# Minibinder mutations against a bacterial SseB N-terminal domain protein

An isoleucine of the target, lying just before an exposed strand, sat where the binder's strand and helix converged. The target was a bacterial SseB protein N-terminal domain-containing protein, possibly a single domain of it.

Target sequence: MGLFNKILNKKQDAQPLMQNNTEDPIENIDGISLLDRHEKGLLDDNSFLRSFGKVKVYYSTPFGDYKDGGSKLFVLPAHNKTAYLPVFTSSARAMEFYEKVGRIGFIIMENSFVSFLTSTKIMNEGNSPIKMGAVIDPGYYGVTIDADILDTVINIMK

Starting minibinder: SPKIKVDIYEEGGGLMIVIHIKPSPDAETDEEVIRRMLRLMRILQKMMKNGATKEELEEFVDRFL

Predicted structure:
Amino acid sequence: MGLFNKILNKKQDAQPLMQNNTEDPIENIDGISLLDRHEKGLLDDNSFLRSFGKVKVYYSTPFGDYKDGGSKLFVLPAHNKTAYLPVFTSSARAMEFYEKVGRIGFIIMENSFVSFLTSTKIMNEGNSPIKMGAVIDPGYYGVTIDADILDTVINIMK
Amino acid sequence: SPKIKVDIYEEGGGLMIVIHIKPSPDAETDEEVIRRMLRLMRILQKMMKNGATKEELEEFVDRFL
């Protein structure tokens, strides 16, 4: 699931195959369709990233309140001092995830995926002991972006 | 100026808050808008934890935005 890390270790010189005739793909891009086509090998990594950056996604903060009254991090483990902040292709998936893990009183943000990654990068600028990457639709596609490649991925999505 | 929208609902005996950045063709600095959104989010979470009502949250959002 960390296949985007390998993109950064190799120059990507892939050329666009055809110019897109759609003038407003941002508002109408189906994130699940992009994820599915990429998983099936119908969309290369760079094309997927450029298109997915404009997809509307849903997420919450990493730190939040648990049903027993305590507070905790609602993130997924990653490697060595890093974690994945979950992000979802629908608000329903976001709500289902957080309710299932016992989170209460959470706020859902709705933004483009590239805006979500930018907010994650900003949160990482603090002196947090754990740096956050992202995982898209955990339990479904589960596509990961590690914390140390956020800048590079954001630049591809511009 | 930043284009942040907040929707607050009563859901299942609690409050649901959705914060999103409205699309803007003006290409403002995304980082500045995102930092304001994150600040707003932290304040609303603290207010909810301290028992703020839907009306109190809405009043704060109106003043913040």

The binder's second strand paired with the backbone of target Ile108 and Glu110, while its first helix lay across target Thr61, Ile107, Met109 and Ile122. All structures and outcomes came from comparing computed models, and none was measured. Below, residues are the binder's unless marked as the target's, and the template is the best design at that point.

## Trial 1: Val18Ile

Val18Ile came out far ahead in the prediction and became the template. Both side chains only grazed the target, so the benefit was probably indirect: nearby Ile21 gained contact with target Met109 and a backbone hydrogen bond with target Glu110.

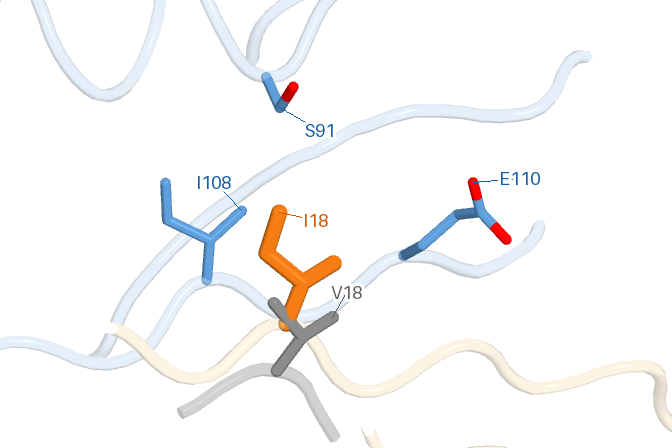
Val18Ile, with the old side chain gray, the new one orange, and target Ser91, Ile108 and Glu110 blue. These views use one predicted model apiece and draw its polar contacts as dashes; the text goes by what most predictions agree on, which may be fewer bonds.

## Trial 2: Met41Gln

Met41Gln was predicted to diminish binding and was dropped. Glutamine still touched target Thr61 and Met109 but no longer target Ser60. It made no hydrogen bond here, which may have left the cost of burying its polar amide unpaid.

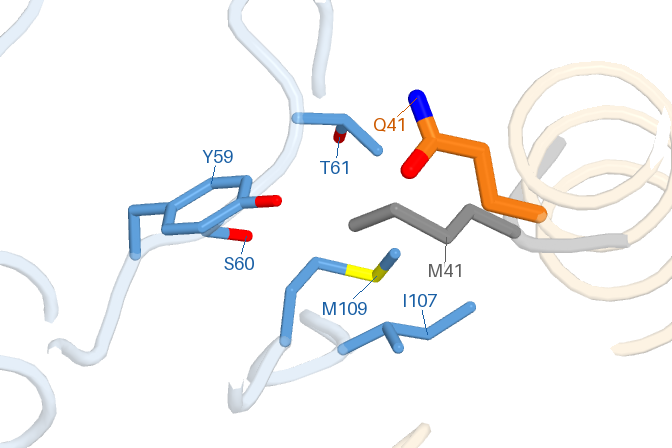
Met41Gln beside target Ser60, Thr61 and Met109.

## Trial 3: His20Arg + Glu28Asp + Lys49Asn

His20Arg + Glu28Asp + Lys49Asn gave a predicted gain, and all three were kept. Arg20 turned a hydrogen bond with target Glu110 into a salt bridge, while Asn49 made the opposite trade with target Asp65. Asp28 preserved the salt bridge to target Lys54. The new charge pair may have helped, but was not tested alone.

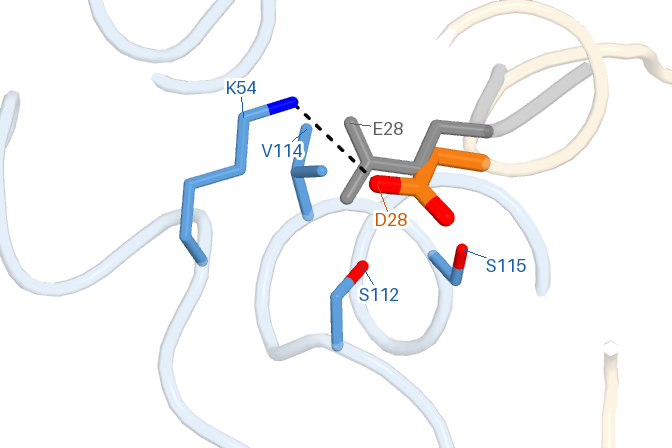
Glu28Asp near target Lys54, Val114 and Ser115.

## Trial 4: Ile17Arg + Leu38Phe + Met41Leu

Ile17Arg + Leu38Phe + Met41Leu fell far behind in the prediction and was discarded. Arg17 lost isoleucine's packing against target Ile107 and its backbone bond with target Ile108, and Leu41 missed target Thr61. Phe38 reached target Ile122 and Met123, apparently without compensating.

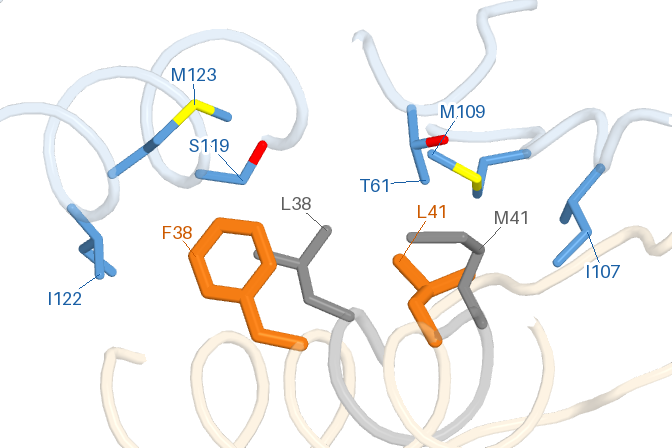
Leu38Phe + Met41Leu among target Thr61, Met109, Ile122 and Met123.

## Trial 5: Ile34Val + Met41Ile

Ile34Val + Met41Ile brought a large predicted loss, so the template stood. Val34 kept the same partners, whereas Ile41 lost target Thr61 and Ile107. Both new side chains are shorter and branch close to the backbone, which may have loosened the helix's fit.

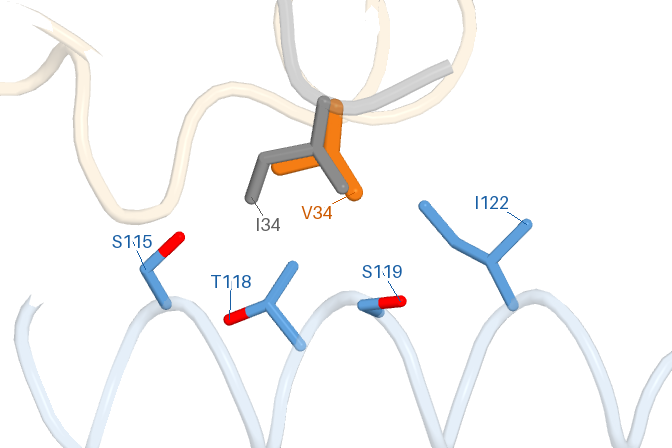
Ile34Val facing target Thr118, Ser119 and Ile122.

## Trial 6: Ile19Glu + Asn49Glu

Ile19Glu + Asn49Glu was predicted to diminish binding greatly and was rejected. The binder could not be placed reliably. Ile19 had rested on target Ile107 and Asn49 had bonded to target Asp65, so a buried charge and repulsion between acids were both plausible causes.

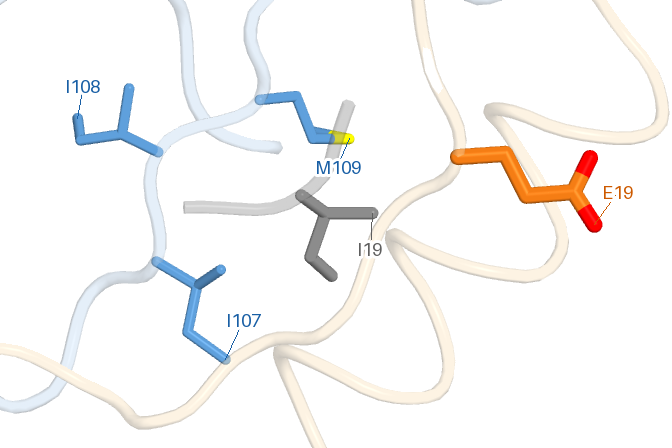
Ile19Glu overlaid on the template's pose, with target Ile107, Ile108 and Met109.

## Trial 7: Arg20Leu + Leu38His

Arg20Leu + Leu38His came out behind in the prediction and was not kept. Leu20 gave up the salt bridge to target Glu110, while His38 hydrogen-bonded to target Tyr59. The binder shifted, and its strand traded backbone bonds with target Ile108 and Glu110 for target Phe106, perhaps a poorer alignment.

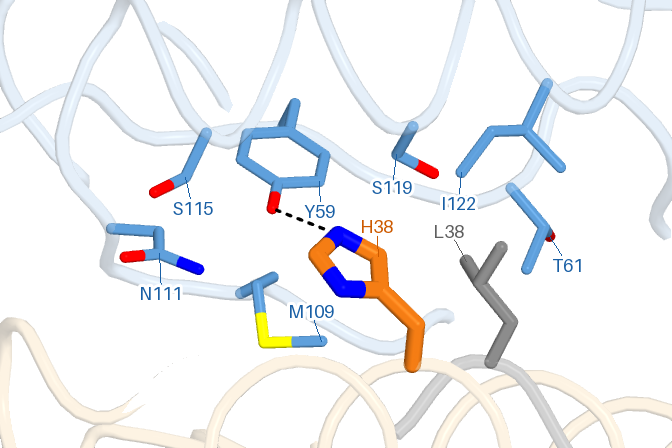
Leu38His with target Tyr59, Met109 and Ser119.

## Trial 8: Leu38Val + Met48Gly

Leu38Val + Met48Gly produced a predicted loss and was set aside. Val38 no longer reached target Met109, and Gly48 lost methionine's contact with target Gly105. Reduced packing and glycine's poor helix propensity may have outweighed new hydrogen bonds from Gln45.

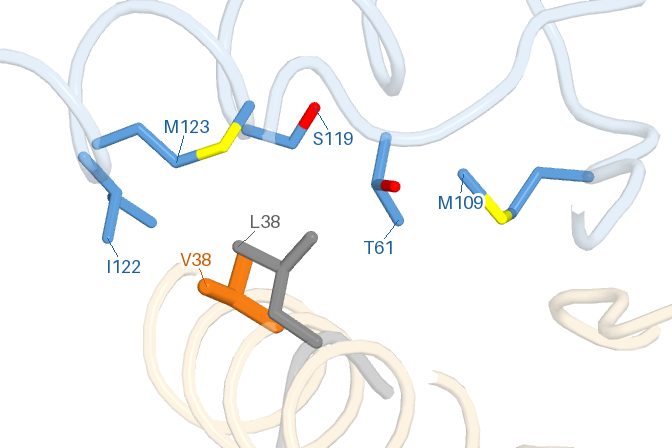
Leu38Val near target Met109 and Ser119.

## Trial 9: Met16Gln + Ile21Pro

Met16Gln + Ile21Pro was predicted to boost binding and entered the template. Gln16 loosened the contact with target Met95. Pro21 stayed against target Asn111 without isoleucine's backbone bond, while Thr29 gained hydrogen bonds to target Asn111 and Ser115. Proline's rigidity may have positioned the following loop, although the two mutations were not separated here.

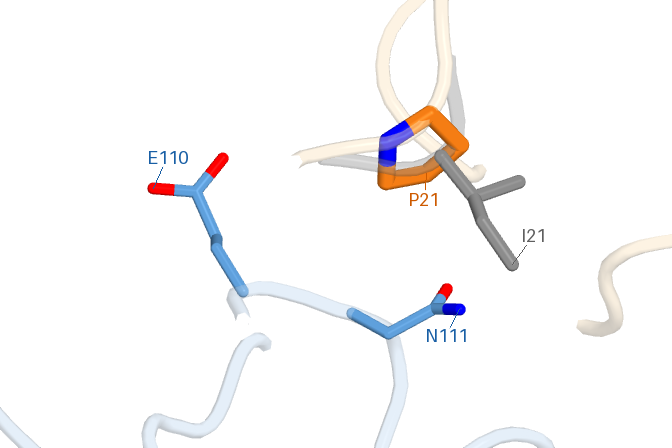
Ile21Pro beside target Glu110 and Asn111.

## Trial 10: Ile18Glu + Pro25Leu + Leu38Met

Ile18Glu + Pro25Leu + Leu38Met landed far behind in the prediction and was dropped. Leu25 lost proline's contacts with target Asn111 and Ser112, Glu18 remained peripheral, and Met38 added target Ser119. The binder moved, separating Ile34 from target Ile122 and Met41 from target Ile107. No single mutation could be blamed.

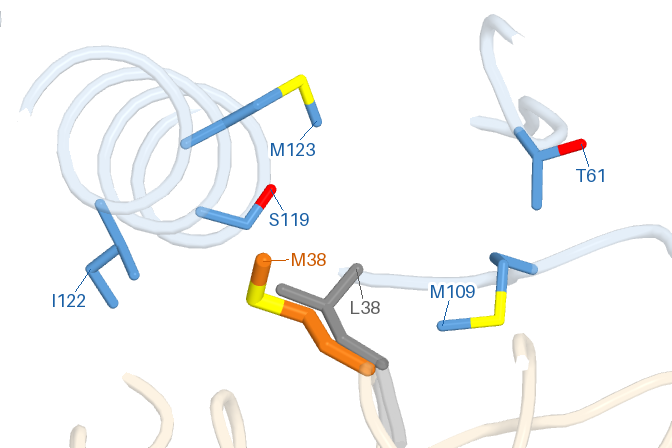
Leu38Met facing target Ser119 and Ile122.

## Trial 11: Pro21Tyr

Pro21Tyr caused a large predicted loss, so proline stayed. Tyrosine gained a backbone bond with target Glu110, yet Thr29 lost its bonds to target Asn111 and Ser115. This single mutation supported the inference that proline acted through the loop.

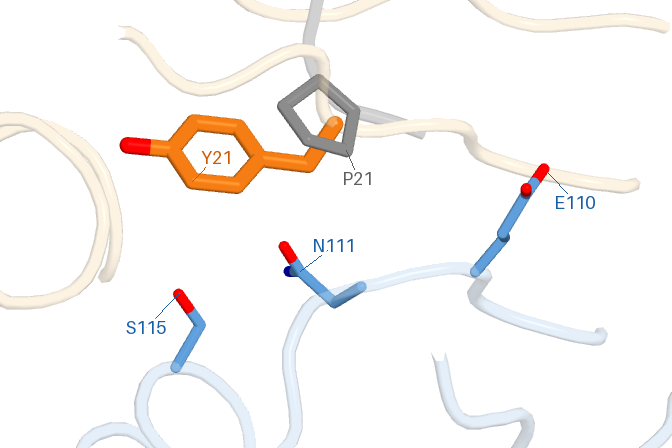
Pro21Tyr with target Glu110, Asn111 and Ser115.

## Trial 12: Ile19Lys + Asp26Asn + Arg35Gln

Ile19Lys + Asp26Asn + Arg35Gln was predicted to diminish binding sharply and was discarded. No dependable complex emerged. Placing a charge against target Ile107 may have hurt, as may removing Arg35's salt bridge to target Glu125. Asp26 had only brushed target Lys54.

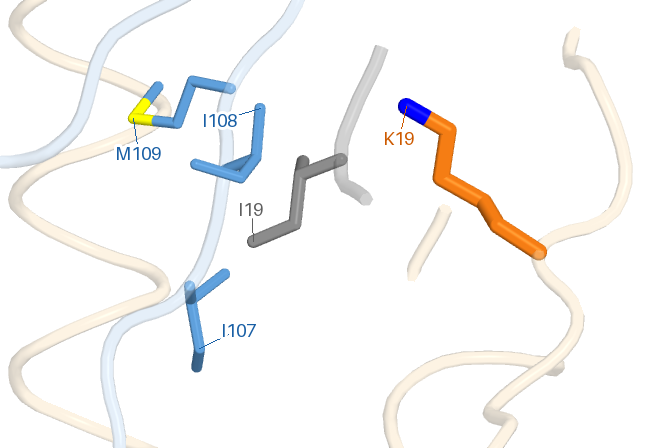
Ile19Lys overlaid on the template's pose, near target Ile107 and Met109.

## Trial 13: Asp28Glu + Met41Gln + Lys46Arg

Asp28Glu + Met41Gln + Lys46Arg came out ahead in the prediction and was carried forward. Gln41 kept methionine's partners and, unlike in trial 2, hydrogen-bonded to target Thr61, possibly offsetting its burial. The restored Glu28 lay against target Val114, while position 46 still made no lasting contact. Glutamine's value may depend on its surroundings, though its share was not isolated.

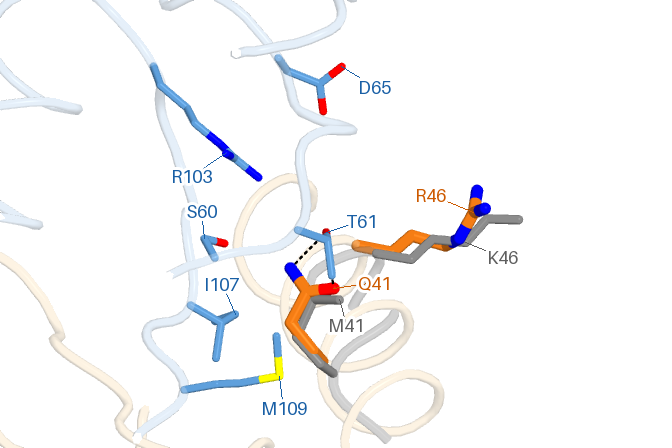
Met41Gln + Lys46Arg with target Thr61, Asp65, Ile107 and Met109.

## Trial 14: Gln16Leu + Ile17Leu

Gln16Leu + Ile17Leu came out about level in the prediction, leaving the template unchanged. Leu16 still touched target Met95, and Leu17 preserved both the packing against target Ile107 and the backbone bond with target Ile108, consistent with a neutral exchange.

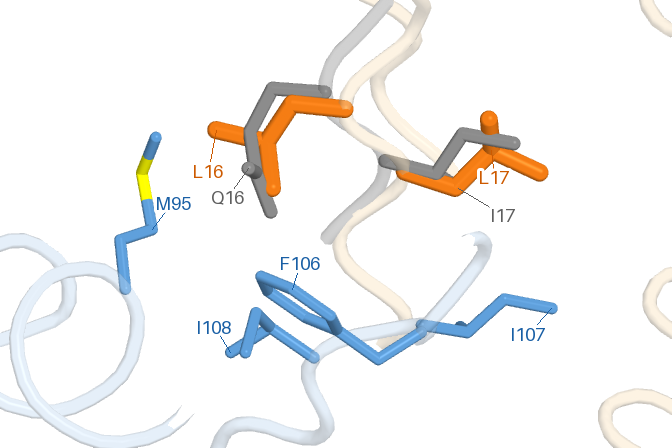
Gln16Leu + Ile17Leu beside target Met95, Ile107 and Ile108.

## Trial 15: Gln16Met + Arg20His + Gln41Met

Gln16Met + Arg20His + Gln41Met, all returns to starting residues, gave a large predicted loss and was rejected. Met16 added contact with target Ser91, but His20 lost the salt bridge to target Glu110 and Met41 the hydrogen bond to target Thr61. Those polar links together probably mattered more.

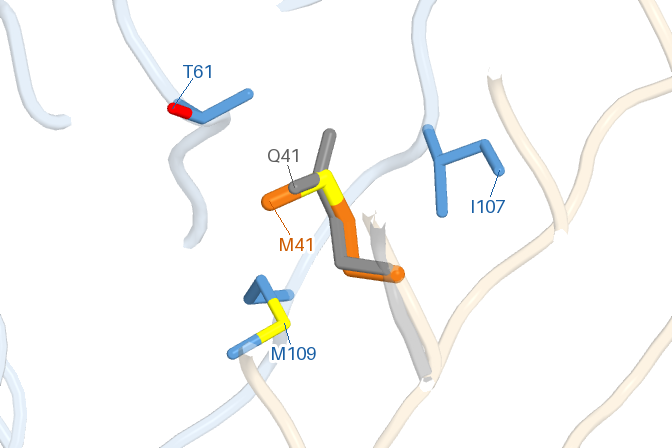
Gln41Met with target Thr61, Ile107 and Met109, the old binder overlaid on the new pose.

## Trial 16: Ile17Thr + Ile19Pro + Gln45Glu

Ile17Thr + Ile19Pro + Gln45Glu ended far behind in the prediction and was not adopted. Its placement was uncertain. Both isoleucines had covered target Ile107, and proline lacks the amide hydrogen used in strand pairing, so the strand probably suffered. Gln45's bonds to target Phe63 and Arg103 may also have changed.

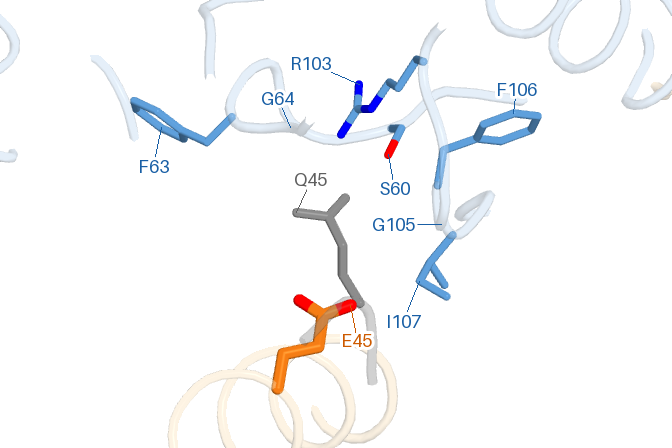
Gln45Glu overlaid on the template's pose, near target Phe63 and Arg103.

## Trial 17: Leu44Trp

Leu44Trp was predicted to diminish binding greatly, and leucine remained. No reliable bound arrangement was found. Leucine had nestled against target Ile107, where tryptophan's rings were probably too bulky.

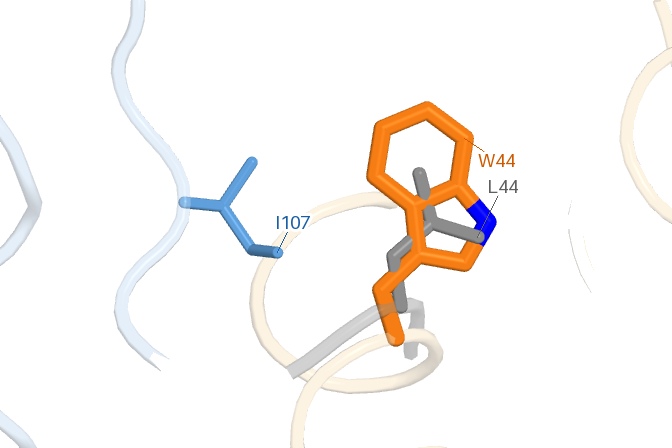
Leu44Trp overlaid on the template's pose, beside target Ile107.

## Trial 18: Ile19Thr

Ile19Thr resulted in a large predicted loss and was dropped. Again the binder had no trustworthy position. Threonine branches like isoleucine and suits strands, but is smaller and polar. As with the other replacements here, poorer hydrophobic cover of target Ile107 was a likely cause.

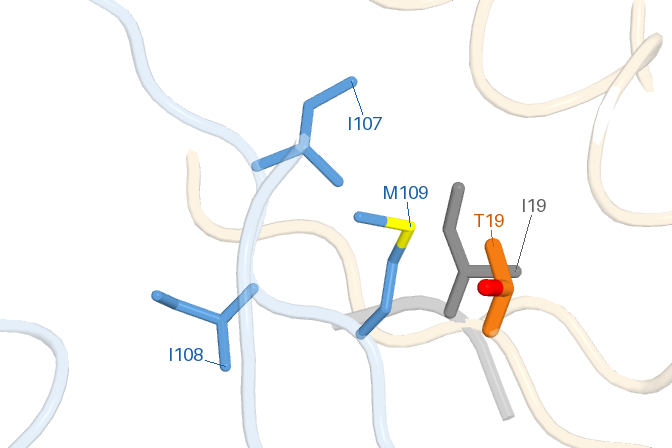
Ile19Thr with target Ile107, Ile108 and Met109.

## The resulting design

The best design came from trial 13 and stood far ahead of the start in the prediction, with a confidently modelled interface. It carried Met16Gln + Val18Ile + His20Arg + Ile21Pro + Met41Gln + Lys46Arg + Lys49Asn.

Final sequence: SPKIKVDIYEEGGGLQIIIRPKPSPDAETDEEVIRRMLRLQRILQRMMNNGATKEELEEFVDRFL

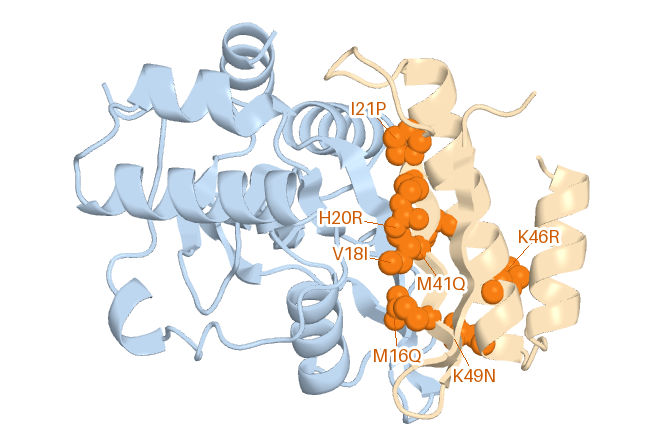
The final complex, with the target pale blue, the binder pale orange and side chains differing from the start as orange spheres.

## What the target wants from a binder

The predictions favored a strand paired with target Ile108 and Glu110, and aliphatic side chains around target Ile107: Ile19, Leu44, and isoleucine or leucine at 17. Along that strand, they preferred isoleucine at 18 despite its slight contact, and proline at 21, apparently to position Thr29. Arg20, opposite target Glu110, was supported only in combinations.

On the helix, the favored design held hydrophobic Ile34, Leu38 and Met48 against target Ile122, Met109 and Ile107, respectively. Its amides had hydrogen-bond partners: Gln41 with target Thr61, Gln45 with target Arg103, and Asn49 with target Asp65.

The predictions argued against polar residues or proline at 19, tyrosine at 21, tryptophan at 44 and an unpartnered amide at 41. Combinations that put a charge at 17 or trimmed the helix's hydrophobic face also fared poorly.